# A minibinder against the sheet and loops of a DUF2380 domain

The surface covered by this binder has three parts: the face of a β-sheet, an exposed strand along its edge, and the loops at one end. It belongs to a DUF2380 domain-containing protein from a Betaproteobacteria bacterium.

Target sequence: MLRLITLLAFAGLACAQSSAAEPKSLALMDCELIDDMRPFASEQARREVDQRIVLITAELAKELERRGMYRVLERGSAPGAERIARCWVQKVSNLILNINIEVRNAATDETVYVKSVDIRGNTDETWLRGVRRLVDNIEERRHHLR

The 67-residue minibinder lays its first helix across the sheet, sets its second against the loops, and pairs a short C-terminal strand with the target's edge.

Starting sequence: SRYRRRIRRRMDERLEVIKAFFPAYLAANGATLASVSAEEYERYFDDHAVLLYDELGWDPDDYEFFQ

Folding the sequences together gives this model.
Amino acid sequence: MLRLITLLAFAGLACAQSSAAEPKSLALMDCELIDDMRPFASEQARREVDQRIVLITAELAKELERRGMYRVLERGSAPGAERIARCWVQKVSNLILNINIEVRNAATDETVYVKSVDIRGNTDETWLRGVRRLVDNIEERRHHLR
Amino acid sequence: SRYRRRIRRRMDERLEVIKAFFPAYLAANGATLASVSAEEYERYFDDHAVLLYDELGWDPDDYEFFQ
Repeated sequence: MLRLITLLAFAGLACAQSSAAEPKSLALMDCELIDDMRPFASEQARREVDQRIVLITAELAKELERRGMYRVLERGSAPGAERIARCWVQKVSNLILNINIEVRNAATDETVYVKSVDIRGNTDETWLRGVRRLVDNIEERRHHLR
Repeated sequence: SRYRRRIRRRMDERLEVIKAFFPAYLAANGATLASVSAEEYERYFDDHAVLLYDELGWDPDDYEFFQ
């Protein structure tokens, strides 16, 4: 008799812990490149960096959704988003870069948060690692996602 | 945005010494900013920034703001 009551109490606590709020909707804009030397770069170098910008935009959206941090809207649905994300890479050289995100409240246009992460390489691997580190840092401050 | 400008300014401040020597380097090699290739520009900063990374231990988490 007494053991049944104890089991019901544990089940009740588990149910209460599972009723988290749904993630906010997010419109993620294409990541931007800021590189003052781009006009002087080779066509191949420009294409590689442009493709890498596309790669990290996709990785950022994927990681934000996979971790349950945001419901990342498709571009046609973006006008209804609760938050708007802009990201950019500032490139000084092949070893001196950063990746950045700014998230705004769509209703008020106020910045909710900004995070910058240094990247010490200009390859697919280093930029993808930078995205994951960026998302890790935002996830550690989960209360800003509500 | 002001945060984008602030992040750019922080990078400029970190690189101030390297940037200060660049015009003299270009002049010594018969070049100007208008004539330098992206490769030369980037190689100059990479060569000097590696020394800074080794000496200063730059923090990979550069900047944040959370409301």

Every structure and every effect on binding described here is a computational prediction, not a measurement. Each trial alters the parent sequence, meaning the best design so far. Changes come in groups, so an outcome belongs to the whole group. Target residues are labelled as such, and all others are the binder's.

## The sheet face and the edge strand

Trial 1 makes S1N, I7S and F66Y, and predicted binding is much weaker. In the parent sequence, S1 hydrogen-bonds to target E102, I7 rests on target N100 and S116, and F66 lies against target Y113, R141 and H144. The variant cannot be placed reliably, but making two hydrophobic contact residues more polar may be costly.

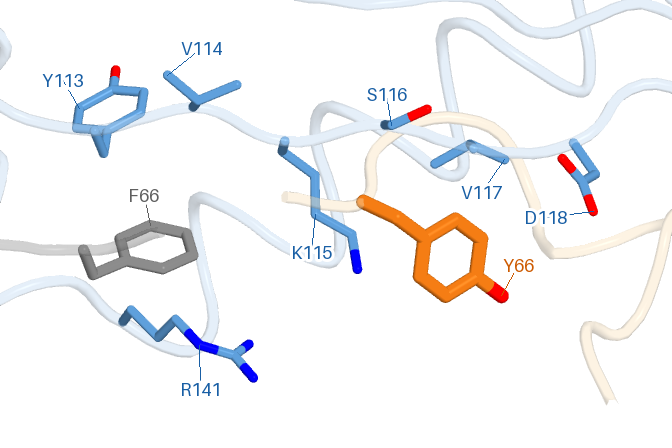
F66Y is overlaid on the parent's pose near target Y113, K115 and R141, with the old side chain gray, the new one orange and target residues blue. Dashes in these pictures mark polar contacts in a single prediction; the description keeps to bonds found in a majority of the models.

Trial 2 combines A34P, A38L and F65W, and the modelled interaction gets far weaker. A38 originally meets target F40 and A41, while F65 touches target T111 and pairs its backbone with target V114. The larger replacements may not fit, though no dependable pose emerges to confirm this.

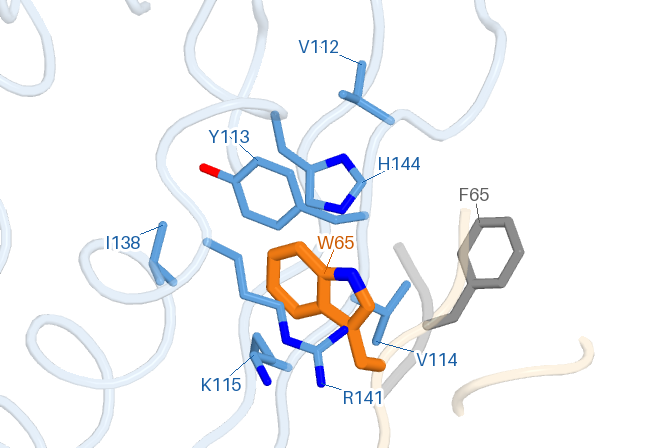
F65W is shown with target V112, Y113 and V114.

With R4H, R8H and D61R in trial 3, predicted binding is much weaker. The parent's R4 and R8 form salt bridges with target E32 and D36, respectively. The new arrangement is uncertain, but histidine, being shorter and mostly neutral, is unlikely to preserve either bridge.

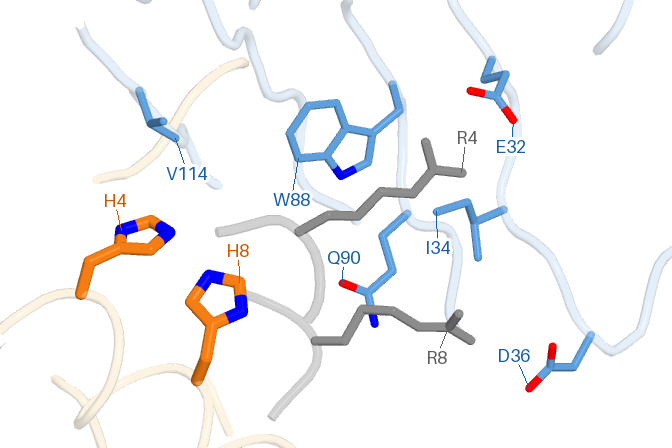
R4H and R8H are overlaid on the parent's pose beside target E32, D36 and W88.

Trial 4 introduces Y3R, I7E and D59S, and the modelled interaction gets far weaker. Y3 had covered target T111 and V114, near I7 on the sheet. Putting charges at both packing sites is plausibly unfavorable, although the variant's contacts remain unresolved.

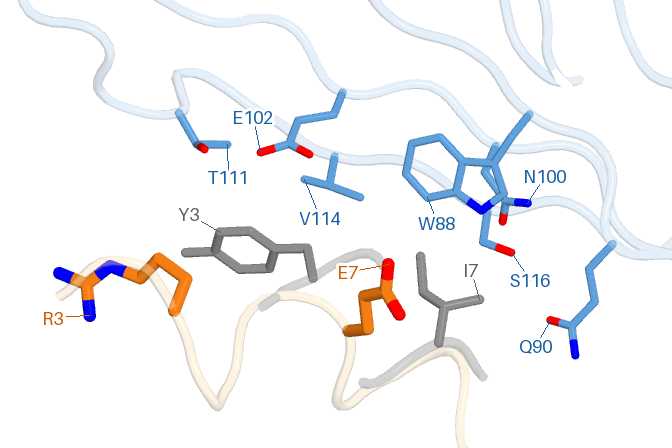
I7E and Y3R are overlaid on the parent's pose near target N100, T111, V114 and S116.

Trial 5 makes R14L, Y63F and E64V, and predicted binding is weaker. Leucine at 14 trades a salt bridge with target D118 for contact with target V92, and valine at 64 gives up bridges to target K115 and R141. F63 also loses the backbone hydrogen bond to target S116. The new packing apparently does not repay these polar losses.

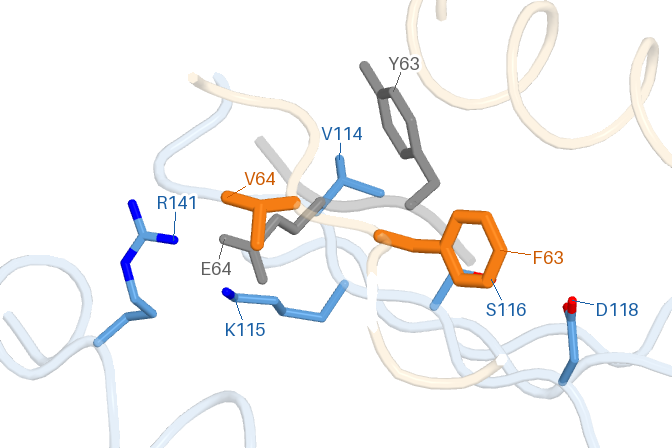
E64V and Y63F appear with target K115, S116, D118 and R141.

## The target's loops and neighbouring strands

In trial 6, L15I, A49M and G57P make the modelled interaction much weaker. I15 keeps the contact with target V92, and both I15 and M49 reach target I96. However, the binder shifts, and D46 loses its hold on target N94. That displacement may outweigh the added hydrophobic contact.

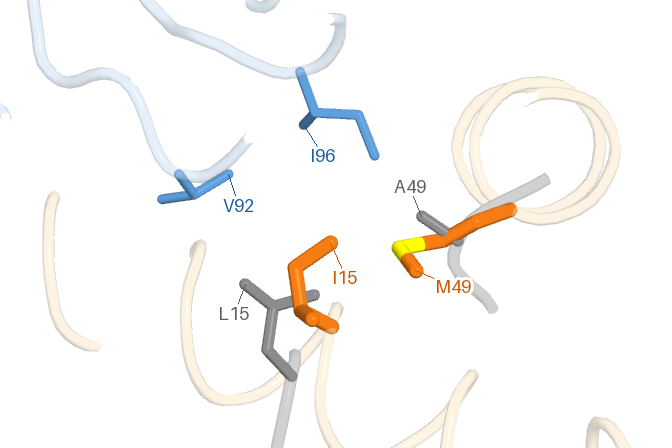
L15I and A49M are shown beside target V92 and I96.

Trial 7 brings Y41R, Y63L and F65L, and predicted binding is far weaker. The original rings lie against target M37, V114 and T111, respectively. With no trustworthy pose for the variant, the loss of these broad aromatic surfaces is only a possible cause.

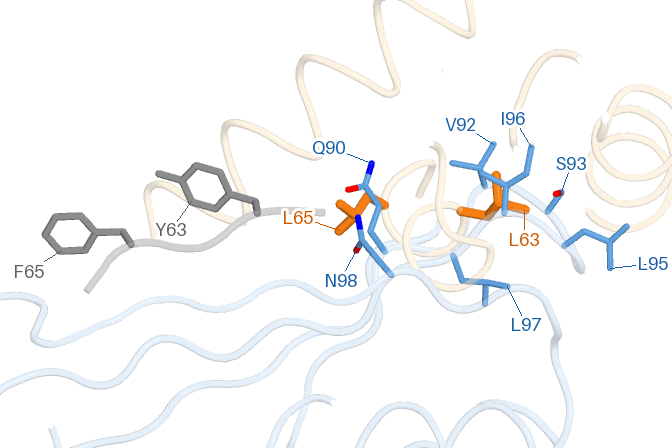
F65L and Y63L are overlaid on the parent's pose, with target Q90, V92 and I96 drawn.

After A49Q and Y53G in trial 8, the modelled interaction gets weaker. Y53 had hydrogen-bonded to the backbone of target L95 and leaned on target R120. Glycine does neither and may also loosen the helix, while Q49 finds no lasting partner.

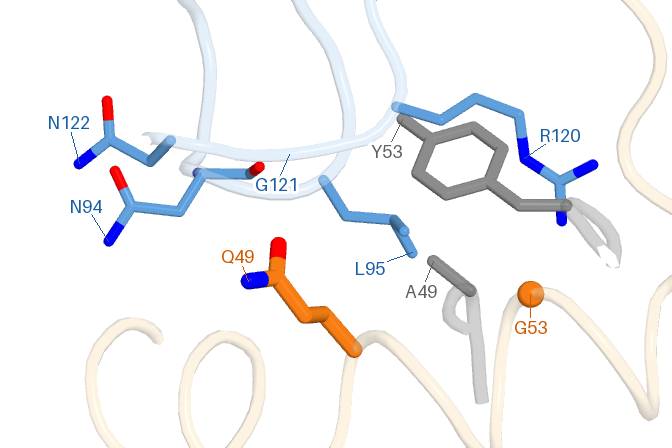
Y53G and A49Q appear near target L95 and R120, with the parent overlaid on the new pose.

Trial 9 pairs F45H with E64K, and predicted binding is much weaker. Residue 45 moves from target V92 to target M37 and S93. Lysine at 64 loses the salt bridges to target K115 and R141, and the strand slips: Y63 unpairs from target S116, while F66 pairs with target V114. Reversing a charge beside this basic patch probably contributes.

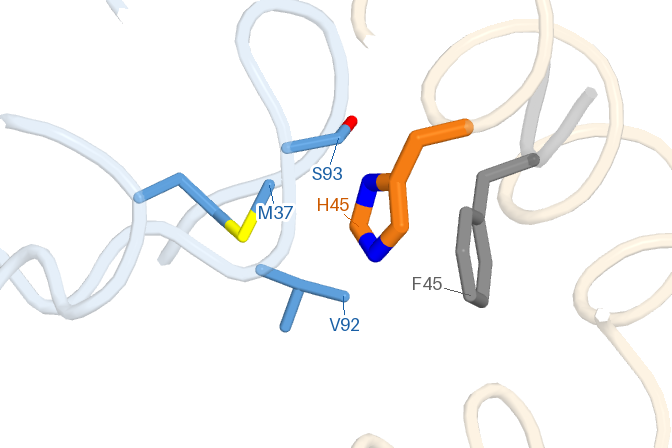
F45H appears with target M37, V92 and S93, with the parent overlaid on the new pose.

## Both flanks of the edge strand

Trial 10 makes Y3H and D61Y, and predicted binding is stronger. Histidine keeps a flat ring against target T111 and V114, while Y61 only grazes target S116 and D118. Nearby, E64 exchanges its bridge to target K115 for a hydrogen bond with target Y113, and F65 gains packing against target V114. Removing an acid near target D118 might help, but the contacts offer no clear explanation. Both changes enter the parent sequence.

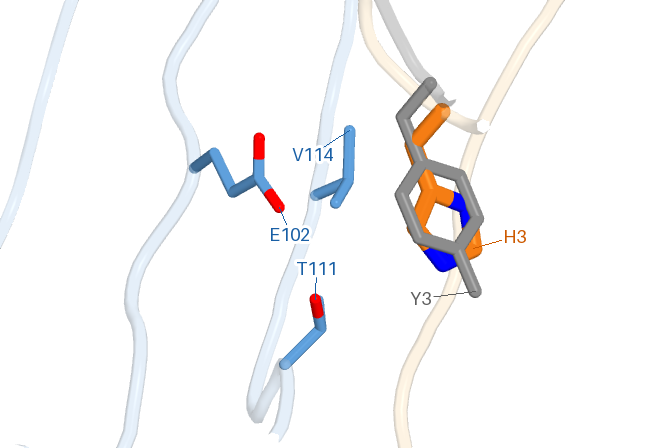
Y3H is shown with target E102, T111 and V114.

With A49N, D54E and F66E in trial 11, the modelled interaction gets far weaker. E66 forms salt bridges with target K115 and R141 and a hydrogen bond with target H144, but loses the ring's contact with target Y113. N49 settles against target I96, and D46 loses its bond to the backbone of target N94. Exposed salt bridges may be a poor substitute for aromatic packing here.

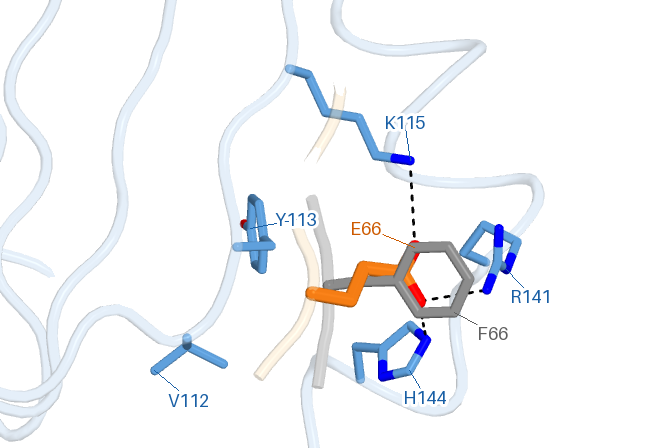
F66E is shown among target Y113, K115, R141 and H144.

Trial 12 combines D46E, Y61L and Y63A, and predicted binding is much weaker. D46 had hydrogen-bonded to both the backbone and side chain of target N94, whereas the longer glutamate merely touches target L95, suggesting that reach matters. A63 loses both the packing against target V114 and the backbone pairing with target S116.

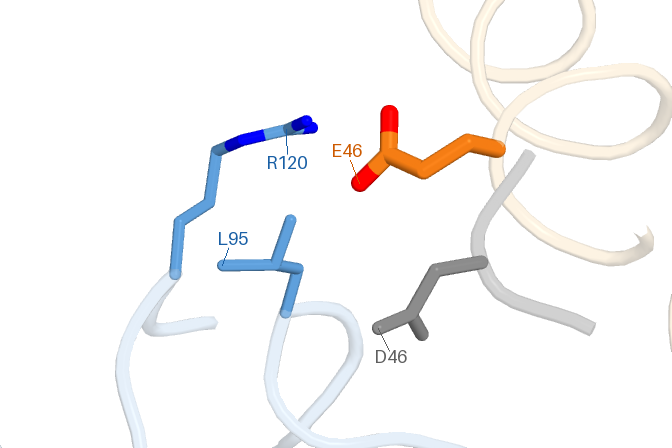
D46E appears near target L95 and R120, with the parent overlaid on the new pose.

In trial 13, F45W, P60G and F65Y make the modelled interaction stronger. Tryptophan stays against target S93 and adds a hydrogen bond to the backbone of target V92, something phenylalanine's ring cannot offer. Y65 preserves the contacts with target T111 and V114, while G60 no longer touches target D118. Elsewhere, R14 bridges to target D118 and V50 meets target I96. A better fit around the loop may contribute, and all three changes are carried forward.

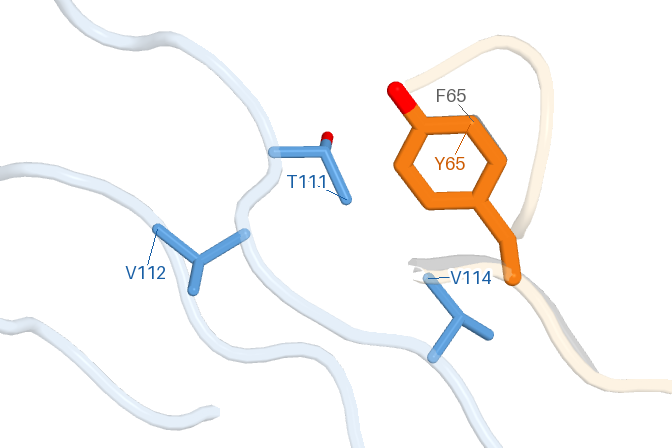
F65Y is shown beside target T111, V112 and V114.

## The two helices and the target's charged patches

Trial 14 introduces S1M, I7T and Y63V, and predicted binding is far weaker. M1 loses the hydrogen bond to target E102, T7 leaves target W88 and S116, and V63 no longer pairs with target S116. Valine generally suits β-strands, so strand preference alone seems insufficient at 63.

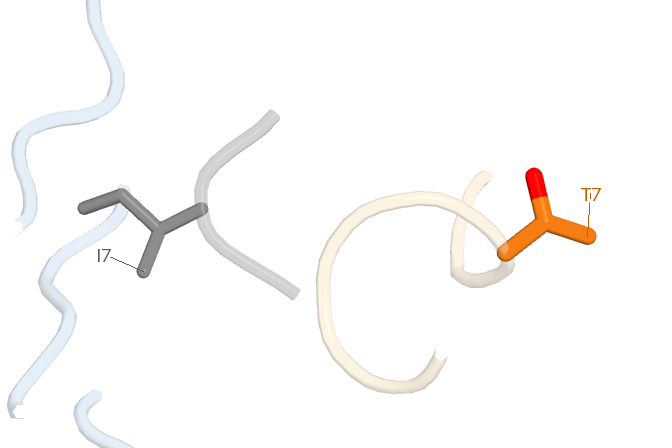
I7T is shown with the parent overlaid on the new pose and no target residue near enough to draw.

Trial 15 makes R8Q, S35T and A49T, and predicted binding is stronger. In this parent sequence, R8 rests on target I34 without its original salt bridge, and glutamine instead hydrogen-bonds to target W88 and Q90. T49 turns a glancing contact with target S93 into packing and a hydrogen bond, and E42 gains a bond to target N94. T35 stays off the interface. Well-placed neutral polar groups plausibly explain the gain, and all three changes join the parent sequence.

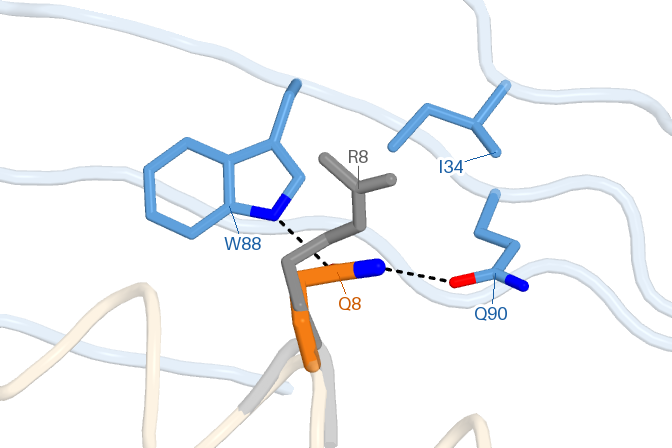
R8Q is shown with target I34, W88 and Q90.

After D46M and D59R in trial 16, the modelled interaction gets weaker. Methionine still touches target N94 and L95 but drops aspartate's hydrogen bonds. D59 had sat near the like-charged target D118 while bridging to target R120, and arginine engages neither. Q8 also loses its hydrogen bonds, so the cost may be spread across both helices.

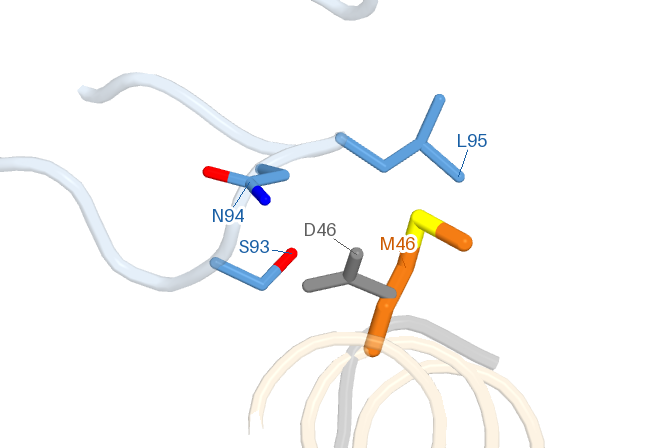
D46M is shown beside target S93, N94 and L95.

Trial 17 pairs R4Q with Y41S, and predicted binding is weaker. Q4 remains against target W88 but replaces the salt bridge to target E32 with a hydrogen bond to target R86. S41 touches target F40 instead of target M37. The missing charge, the missing ring or both could be responsible.

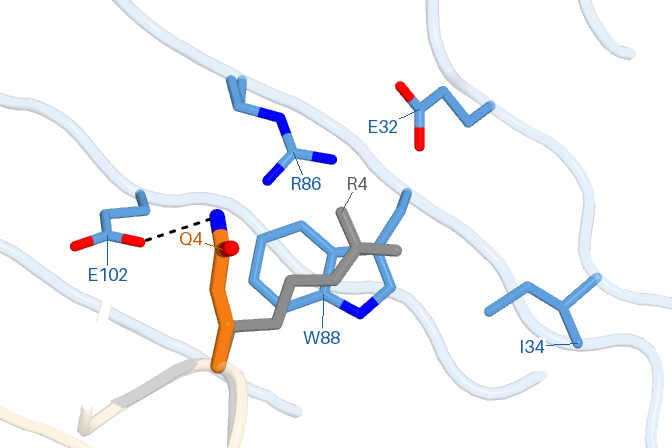
R4Q is shown with target E32, R86 and W88.

With I7V and E64R in trial 18, the modelled interaction gets weaker. The smaller V7 keeps contact with target W88 but not target S116. R64 loses the hydrogen bond to target Y113 and the bridges to target K115 and R141, and is probably repelled by the latter. This fits the earlier losses involving valine and lysine at 64.

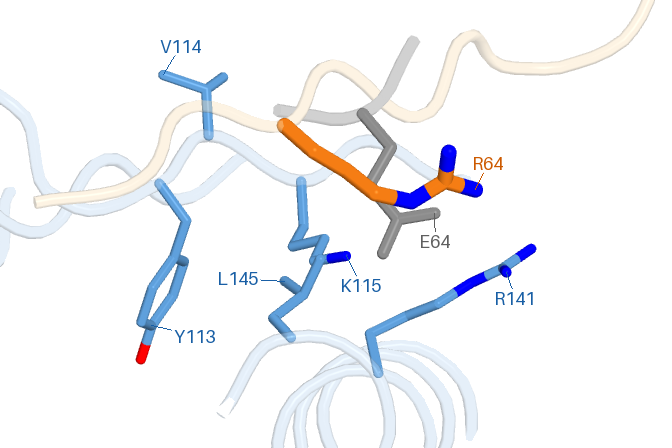
E64R is shown near target Y113, K115 and R141.

## The whole interface

The best design is the one from trial 15, carrying Y3H, R8Q, S35T, F45W, A49T, P60G, D61Y and F65Y. Its predicted binding is much stronger than that of the starting design, and its interface is modelled with confidence.

Final sequence: SRHRRRIQRRMDERLEVIKAFFPAYLAANGATLATVSAEEYERYWDDHTVLLYDELGWDGYDYEYFQ

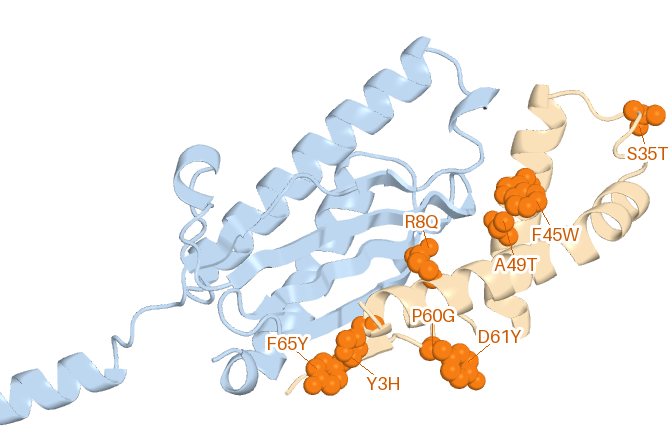
The final complex shows the target in pale blue and the binder in pale orange, with side chains that differ from the start as orange spheres.

No change is tested alone, so the preferences at each position are inferences. On the sheet face, the predictions favor a ring at 3 over target T111 and V114, arginine at 4 for target E32, isoleucine at 7 against target W88 and S116, and glutamine at 8 for target W88 and Q90.

At the loops, they favor side chains that both pack and hydrogen-bond: W45, the short acid D46 and the small polar T49, gathered around target V92 to N94. Tyrosines at 41 and 53 add packing on either side.

Along the edge, they favor intact backbone pairing with target V112, V114 and S116, supported by tyrosines at 63 and 65, phenylalanine at 66, and an acid at 64 facing target K115 and R141. They argue against a positive charge at 64, smaller or polar residues at 7, replacing the aspartate at 46, and stripping the rings from the binder's strand.